# Changing a nanobody against a DUF4359 protein, step by step

The target was a DUF4359 domain-containing protein from Edaphocola, and the sequence may be a single domain of it.

Target: MKKWFAFLIIFILTGLTMWLTNPGQDKHEKAVAKAITEALSEEKVRLTEAGSLPPMLKELNEDMLDMMISPLVNQSVTREDYVVYSLTRLKLGAEDHRVGIGLFGKVFIAPQLKTTIKDNIQQYLK

Starting nanobody (numbered sequentially): QVQLQESGGGLVQAGGSLRLSCKASGITLSNYLMTWYRQAPGKERELVALIASNGAPKTVDSVKGRFTISRDNVQNTVYLEMNNLKPEDTAVYYCNAINIPGGLNYWGQGTQVTVSS

Folding the sequences together gives this model.
Amino acid sequence: MKKWFAFLIIFILTGLTMWLTNPGQDKHEKAVAKAITEALSEEKVRLTEAGSLPPMLKELNEDMLDMMISPLVNQSVTREDYVVYSLTRLKLGAEDHRVGIGLFGKVFIAPQLKTTIKDNIQQYLK
Amino acid sequence: QVQLQESGGGLVQAGGSLRLSCKASGITLSNYLMTWYRQAPGKERELVALIASNGAPKTVDSVKGRFTISRDNVQNTVYLEMNNLKPEDTAVYYCNAINIPGGLNYWGQGTQVTVSS
């Protein structure tokens, strides 16, 4: 009986901690923006090292990449609140996609987002 | 059916001005990065200017101070104001709408700009 109370108390404290640390909209936006910016930078490096960087991309620097991403992310990211955790939804055109989860103060972005961004860049360059 | 239609090109004397327009149908431009590219005969297509979805503009150094990009979300149109035109600005100018996260990319057919000396 005393051990059962200890499990109940731990369960309640865990739930309270999750509620207090549930990431807000700003953290969800920043996590998505970071993931997309990393994907773009990684692809630009890959193309540069392969000698394949098209002339039309040469003048894109980190400031221009941020201009490309931050406004779209700020308009497109929705935090879906589930009290003790939250989901990251990203509106891509007419479709709305789950791309991450907020838990214990952090937002975890699905690796598939980076893959999708890199594929989209490749299609753009063809 | 998404369509970007450029207009406003033509023949102009060096030092003159033109205003290019890119009107979109089938999409809402506020969701896109809008860019102008140009392609001179025998050359690769090159970036000229871009304008972010929030309206922040950027131009390449070779046209800085002469070209201005702007957008009108009510008219669903992007503009390229070209001043002090030079013969080296002669090219076909293309409008592009892109949303990289969405995998969405649309091009216009282009408008010819010819600058005579």
């Amino acid at each position: 009986m005393k051990k059962w109370f200890a499990f109940l108390i731990i369960f309640i404290l865990t739930g309270l901690t999750m509620w207090l640390t549930n990431p807000g909209q700003d953290k969800h936006e920043k996590a998505v923006a970071k993931a997309i910016t990393e994907a773009l930078s990684e692809e630009k490096v890959r193309l540069t090292e392969a000698g394949s960087l098209p002339p039309m991309l040469k003048e894109l620097n980190e400031d221009m990449l941020d201009m490309m991403i931050s406004p779209l992310v700020n308009q497109s990211v929705t935090r879906e609140d589930y009290v003790v955790y939250s989901l990251t939804r990203l509106k891509l055109g007419a479709e709305d996609h789950r791309v991450g989860i907020g838990l214990f103060g952090k937002v975890f972005i699905a690796p598939q987002l980076k893959t999708t961004i890199k594929d989209n860049i490749q299609q753009y360059l063809k | 059916q998404v369509q970007l239609q450029e207009s406003g090109g033509g023949l102009v004397q060096a030092g003159g001005s033109l205003r290019l327009s890119c009107k979109a149908s089938g999409i809402t431009l506020s969701n896109y990065l809008m860019t102008w590219y140009r392609q001179a005969p025998g050359k690769e297509r090159e970036l000229v200017a871009l304008i972010a979805s929030n309206g922040a503009p950027k131009t390449v150094d070779s046209v800085k101070g002469r070209f201005t990009i702007s957008r009108d979300n009510v008219q669903n149109t992007v503009y390229l104001e070209m001043n002090n035109l030079k013969p080296e600005d002669t090219a076909v100018y293309y409008c592009n709408a892109i949303n990289i996260p969405g995998g969405l990319n649309y091009w216009g057919q282009g408008t010819q700009v010819t600058v005579s000396s």

All structures and binding effects below are model predictions, and experiments might show something different.

## Step 1: L33F/I100Y/L104W

The binder's L33, in CDR1, rested on target M68. In CDR3, I100 met target L40 and hydrogen-bonded through its backbone to N120, while L104 grazed target G93.

L33F/I100Y/L104W was expected to weaken binding greatly, so the starting design remained the parent. No reliable pose emerged, perhaps because aromatic rings needed more room than these sites offered.

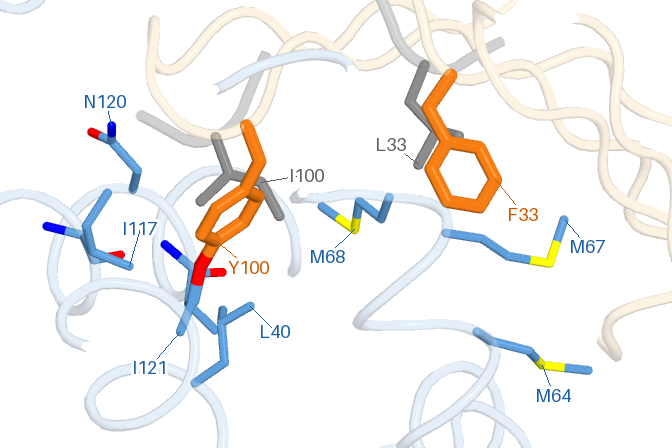
I100Y and L33F near target L40, M68 and N120, with old side chains gray, new ones orange and target residues blue. These views use one predicted model apiece and draw its polar contacts as dashes; a bond that most other predictions lack is treated as absent in the text.

## Step 2: S30N/P101G/G103L

The binder's P101 lay against target I36 and I117. S30 and G103 only brushed target Q75 and N120, respectively.

In simulations, this variant was predicted to bind far less favorably than the parent, and it was dropped. Its placement was uncertain. Glycine at 101 may have both removed nonpolar contact and loosened the loop.

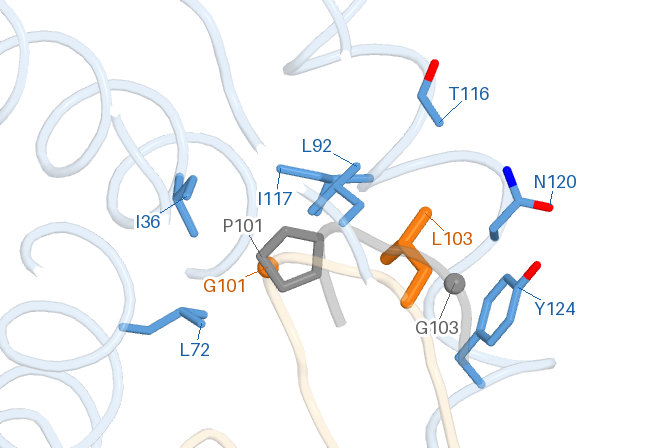
P101G and G103L with target I36, I117 and N120.

## Step 3: Y32F/N96E/N99D/G103R

The binder's N96 hydrogen-bonded to target Y124. Y32 and N99 skimmed target L72, and G103 skimmed target N120.

The variant was predicted to perform much worse than the parent, which stayed. It had no convincing pose. New charges beside a largely nonpolar surface may have been costly, since burying a charge strips away its water.

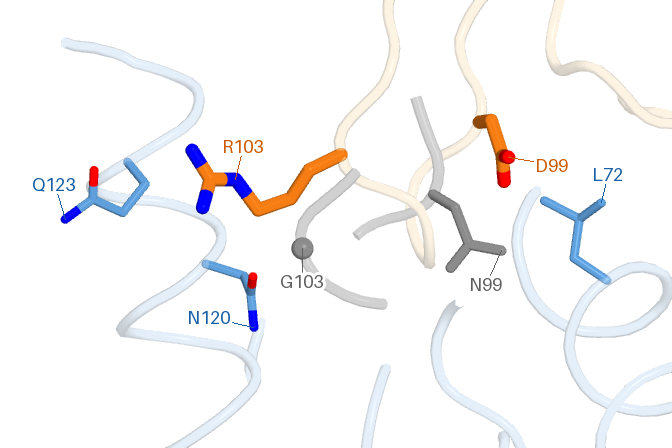
G103R and N99D near target L72, N120 and Q123.

## Step 4: L50T/A52P

In CDR2, L50 leaned on target M67, and A52 lightly touched target M67 and P71.

L50T/A52P was expected to weaken binding sharply and was discarded. The complex could not be modelled with confidence. Threonine offers methionine less nonpolar surface, and proline may have distorted the backbone.

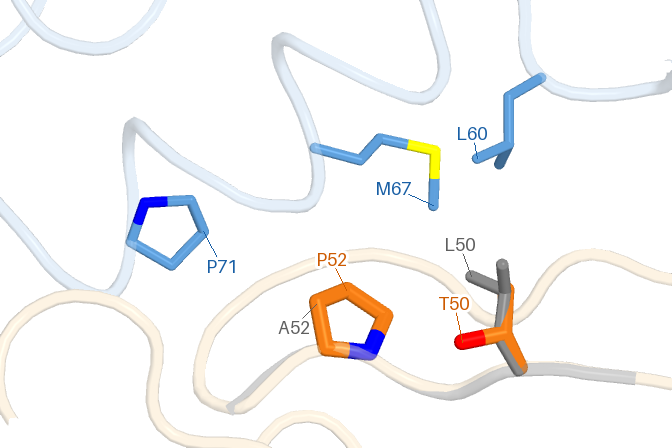
L50T and A52P, laid onto the parent's pose, with target L60, M67 and P71.

## Step 5: P57L/N105G

The binder's P57 grazed target M67, while N105 sat against target Y124.

The variant was computed to bind less favorably than the parent and was not kept. With no dependable pose, one can only guess that losing the side chain beside that tyrosine mattered.

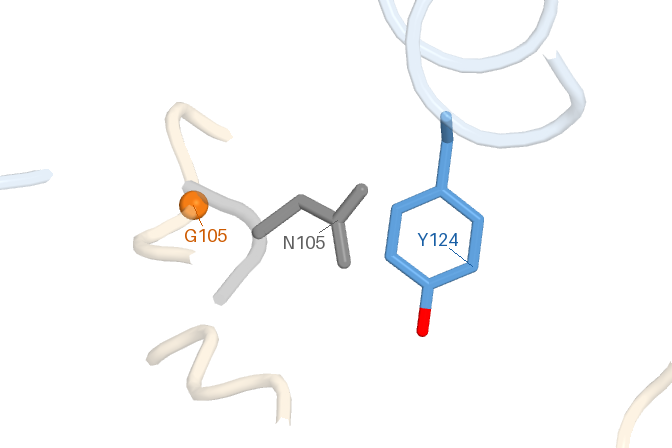
N105G beside target Y124.

## Step 6: S53P/P101L

The binder's S53 brushed target P71, L72 and Q75, and P101 rested on target I36 and I117.

The variant was predicted to perform on par with the parent, which was retained. In a shifted pose, P53 met target M68 and P71, and L101 met target I36 and L72. The binder's L47 and L50 gained contacts while Y37 and E44 lost some, so the effects may have cancelled.

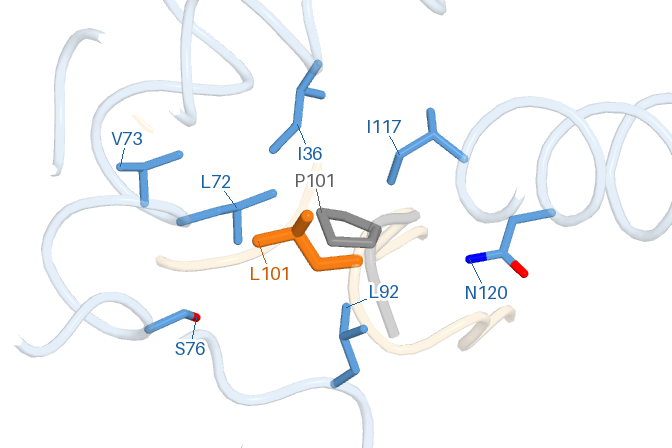
P101L among target I36, L72, L92 and I117.

## Step 7: I98V/N105D

Both I98 and N105 of the binder pressed against target Y124.

I98V/N105D was expected to weaken binding substantially and went no further. No trustworthy pose was found. A shorter side chain and a new negative charge may both have suited the aromatic ring poorly.

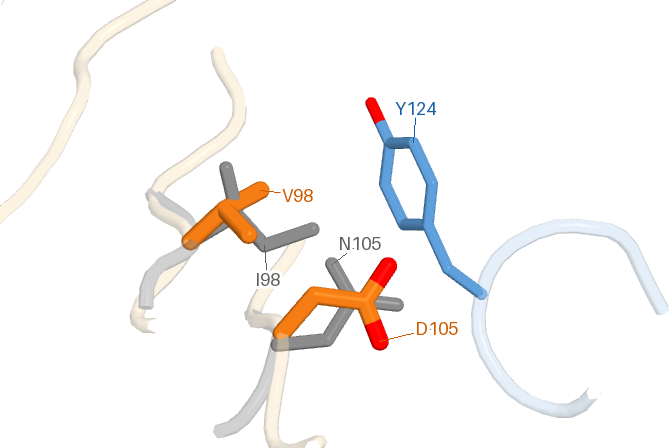
I98V and N105D, laid onto the parent's pose, beside target Y124.

## Step 8: N31R/A52Y/P101R/G102R

The binder's P101 contacted target I36 and I117. The others made glancing contacts with the target: N31 with L72 and Q75, A52 with M67 and P71, and G102 with L92 and N120.

Simulations of the complex predicted far less favorable binding for the variant, leaving the parent in place. The variant's position was unresolved. So much bulk and positive charge probably fitted these mostly nonpolar neighbors badly.

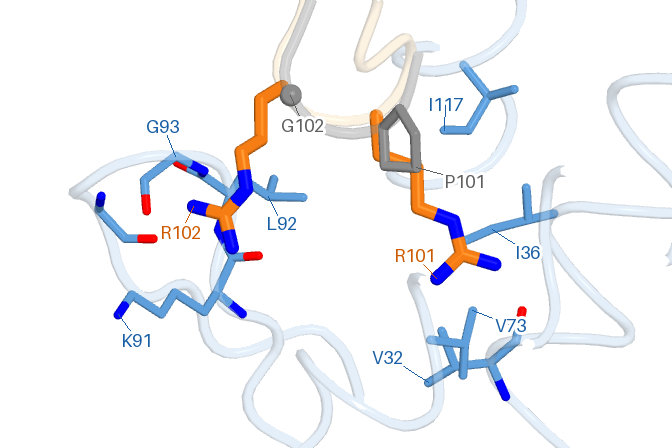
P101R and G102R, laid onto the parent's pose, near target I36, K91 and L92.

## Step 9: Y32F/S53G/I100P

The binder's Y32 and S53 skimmed the target helix around L72. I100 touched target L40 and made its backbone hydrogen bond to N120.

Predicted performance fell far below the parent's, and the variant was set aside without a credible pose. Proline lacks a backbone NH and restricts loop shape, which may have disrupted CDR3.

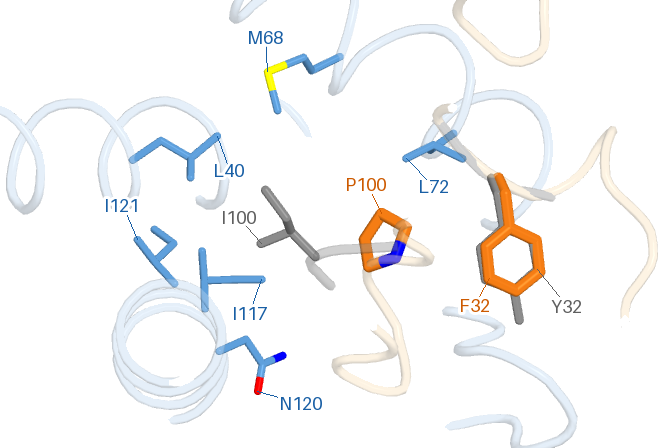
I100P and Y32F, laid onto the parent's pose, near target L40, L72 and N120.

## Step 10: A52V/I98L/G102Q

The binder's I98 lay on target Y124. A52 just reached target M67 and P71, and G102 just reached target L92 and N120.

A52V/I98L/G102Q was expected to improve binding and became the parent. The pose shifted, with V52 against target M64 and M67, L98 against target M56 and Y124, and Q102 against target L72 and L92. Modest extra reach probably filled gaps, though no single change can take the credit.

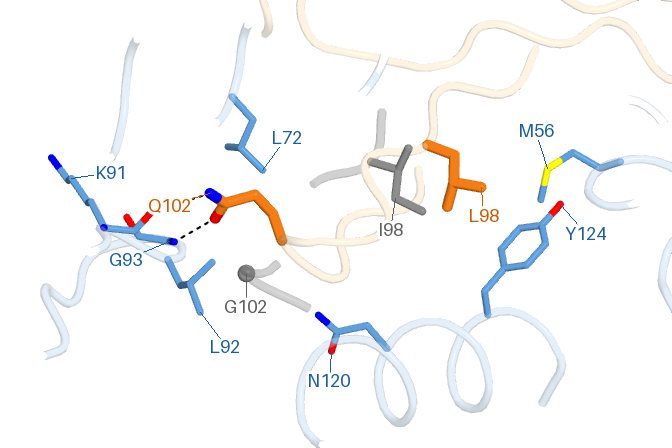
G102Q and I98L with target M56, L72, L92 and Y124.

## Step 11: L33T/G103Q

The binder's L33 now touched target M56, L60 and M68, while G103 grazed target N120.

In simulations, this variant was predicted to bind more favorably than the parent, which it replaced. T33 kept only the M68 contact, while Q103 hydrogen-bonded to target N120 and lay against Y124. The pose moved again, forming a salt bridge from binder E44 to target K58 but bringing binder E46 near the like-charged target E59. The new polar contacts may have outweighed that repulsion and the lost packing.

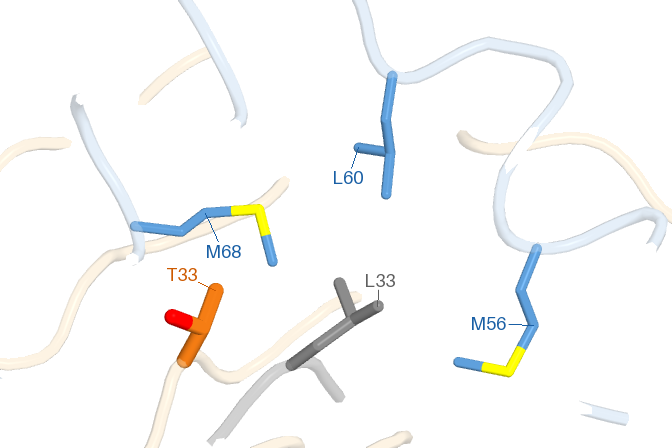
L33T near target M56, L60 and M68.

## Step 12: S30Y/V52Y/P101W

The binder's S30 backbone hydrogen-bonded to target Q75. V52 sat on target M67 and M68, and P101 on target I36 and L72.

The variant was predicted to perform far worse than the parent and was rejected. No pose was well supported. As in step 1, large rings may have crowded the interface.

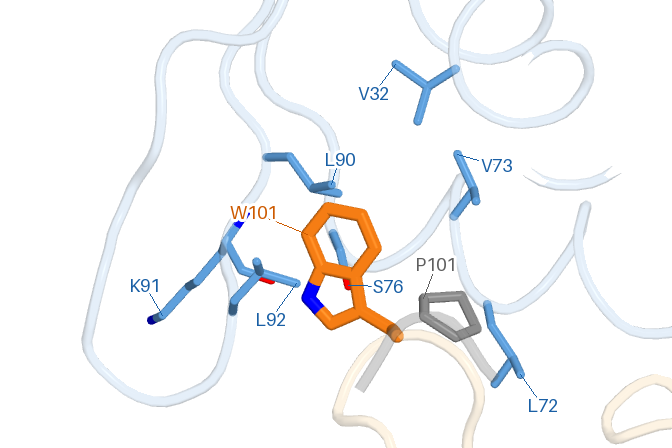
P101W, laid onto the parent's pose, among target L72, V73 and L92.

## Step 13: S53V/P57T/K58R/P101L

The binder's S53 touched target L72, P57 grazed target M67, and K58 lay along target M64 and M67. P101 met target I36 and L72.

These changes were expected to improve binding, and the variant became the parent. V53 covered target P71 and L72, while T57 and R58 kept their predecessors' partners. L101 met target L72 and L92 and formed a backbone-to-backbone hydrogen bond with G93. Better nonpolar coverage plausibly helped. P101L had also appeared in step 6 without a net gain, so its value may depend on its surroundings.

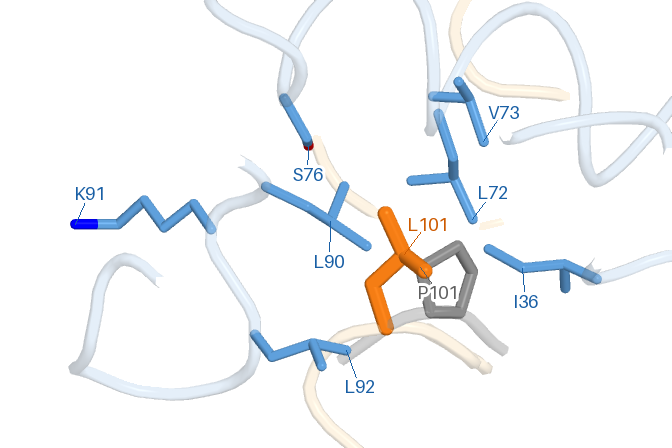
P101L among target I36, L72, K91 and L92.

## Step 14: T33I/V52I/A56G

The binder's T33 rested on target M68, V52 rested on target M67 and M68, and A56 brushed target M67.

The variant's computed binding was less favorable than the parent's, and it was dropped. I33 added target M56, I52 exchanged target M67 for M64, and G56 grazed target M64. The binder's E44 salt bridge disappeared, as did L50's contact with target M67. The extra bulk may have nudged the binder out of position.

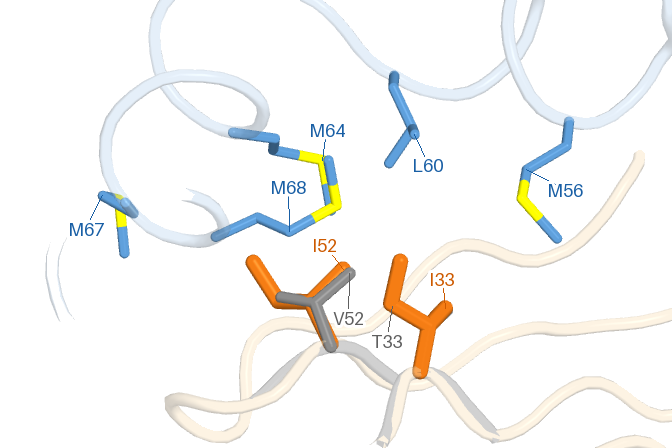
V52I and T33I near target M56, M64, M67 and M68, with the parent laid onto the new pose.

## Step 15: N54L/L101A

The binder's N54 touched target P71. L101 contacted target L72 and L92 and hydrogen-bonded to the G93 backbone.

The variant was predicted to perform much worse than the parent, which stayed. L54 added target M67, but A101 kept only target L72, and binder I100 lost target M68. Alanine was probably too short to anchor the loop, although N54L may have contributed.

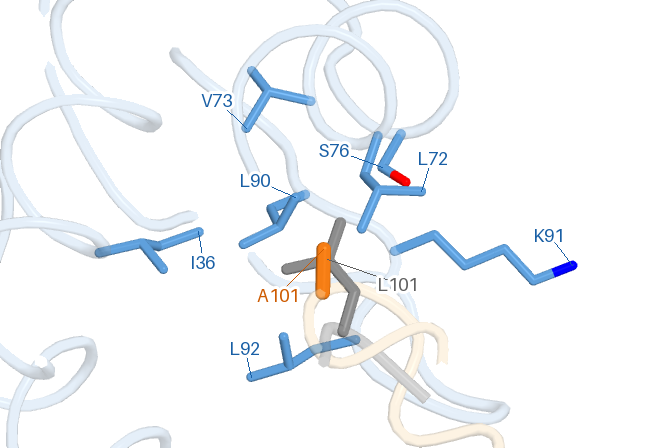
L101A with target L72, V73 and L92.

## Step 16: L50Y/N54K/N99D

The binder's L50 lay on target M64 and M67, N54 met target P71, and N99 skimmed target L72.

L50Y/N54K/N99D was expected to weaken binding and was not carried forward. Y50 reached target M56, E59, L60 and M64, hydrogen-bonding to the E59 backbone. K54 touched target M67 and P71, and D99 touched target L72. Charges against nonpolar residues, plus the loss of the binder's E44 salt bridge, may have outweighed the added contacts.

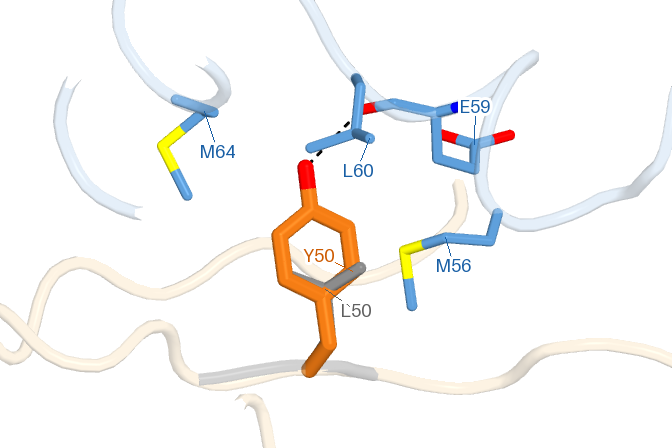
L50Y with target M56, E59, L60 and M64, the parent laid onto the new pose.

## Step 17: L50H/T57S/R58Y

The binder's L50 and R58 both rested on target M64 and M67, and T57 grazed M67.

In simulations, the variant was predicted to bind far less favorably than the parent, and it was discarded. H50 met target M56, E59 and L60, S57 brushed target M64, and Y58 touched M64 and hydrogen-bonded to target E59. All had left target M67. The binder's L98 also lost target M68 and Y124, and its E44 salt bridge broke, suggesting that the fit suffered well beyond CDR2.

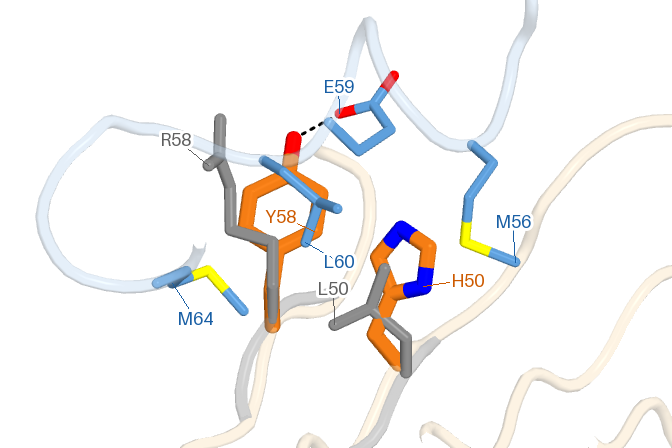
L50H and R58Y with target M56, E59, L60 and M64, the parent laid onto the new pose.

## The final design and what the target favors

The best design came from step 13 and carried L33T/A52V/S53V/P57T/K58R/I98L/P101L/G102Q/G103Q. It had a confidently modelled interface and was predicted to bind far better than the start.

Final nanobody: QVQLQESGGGLVQAGGSLRLSCKASGITLSNYTMTWYRQAPGKERELVALIVVNGATRTVDSVKGRFTISRDNVQNTVYLEMNNLKPEDTAVYYCNALNILQQLNYWGQGTQVTVSS

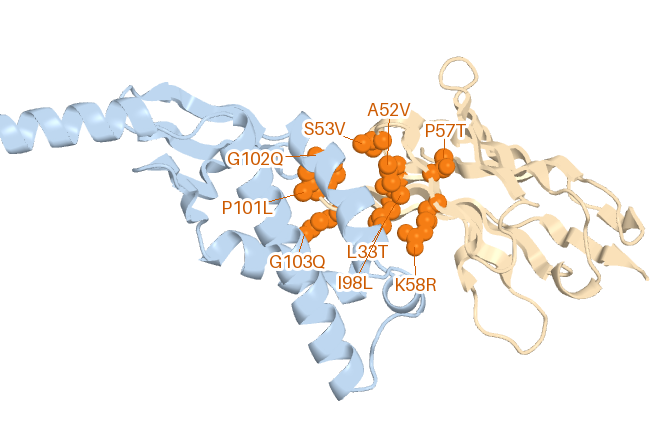
The final complex, with the target pale blue, the binder pale orange and side chains that differ from the start as orange spheres.

Because changes always came in groups, lessons about single positions remain inferences. The predictions favor medium-sized aliphatic side chains over the target's nonpolar stretch from M64 to L72. CDR2 supplied L50, V52 and V53, supported by the long side chain of R58, while a small T33 in CDR1 met target M68.

In CDR3, they favor L98 and I100 against target M68 and Y124, and L101 against target L72 and L92. Neutral polar residues suited the adjoining sites, with binder Q102 hydrogen-bonding to the target's G93 backbone and Q103 and N105 lying against target Y124. The framework contributed too, through W107 on target M56, Y37 and L47 on target E59, and the salt bridge from E44 to target K58.

The predictions argue against aromatic rings at binder positions 33, 50, 52, 100 and 101, new charges in CDR3, and trimming the side chains at 98, 101 or 105. They favor modest additions that fill gaps while preserving the existing contacts around target M67, L92 and Y124.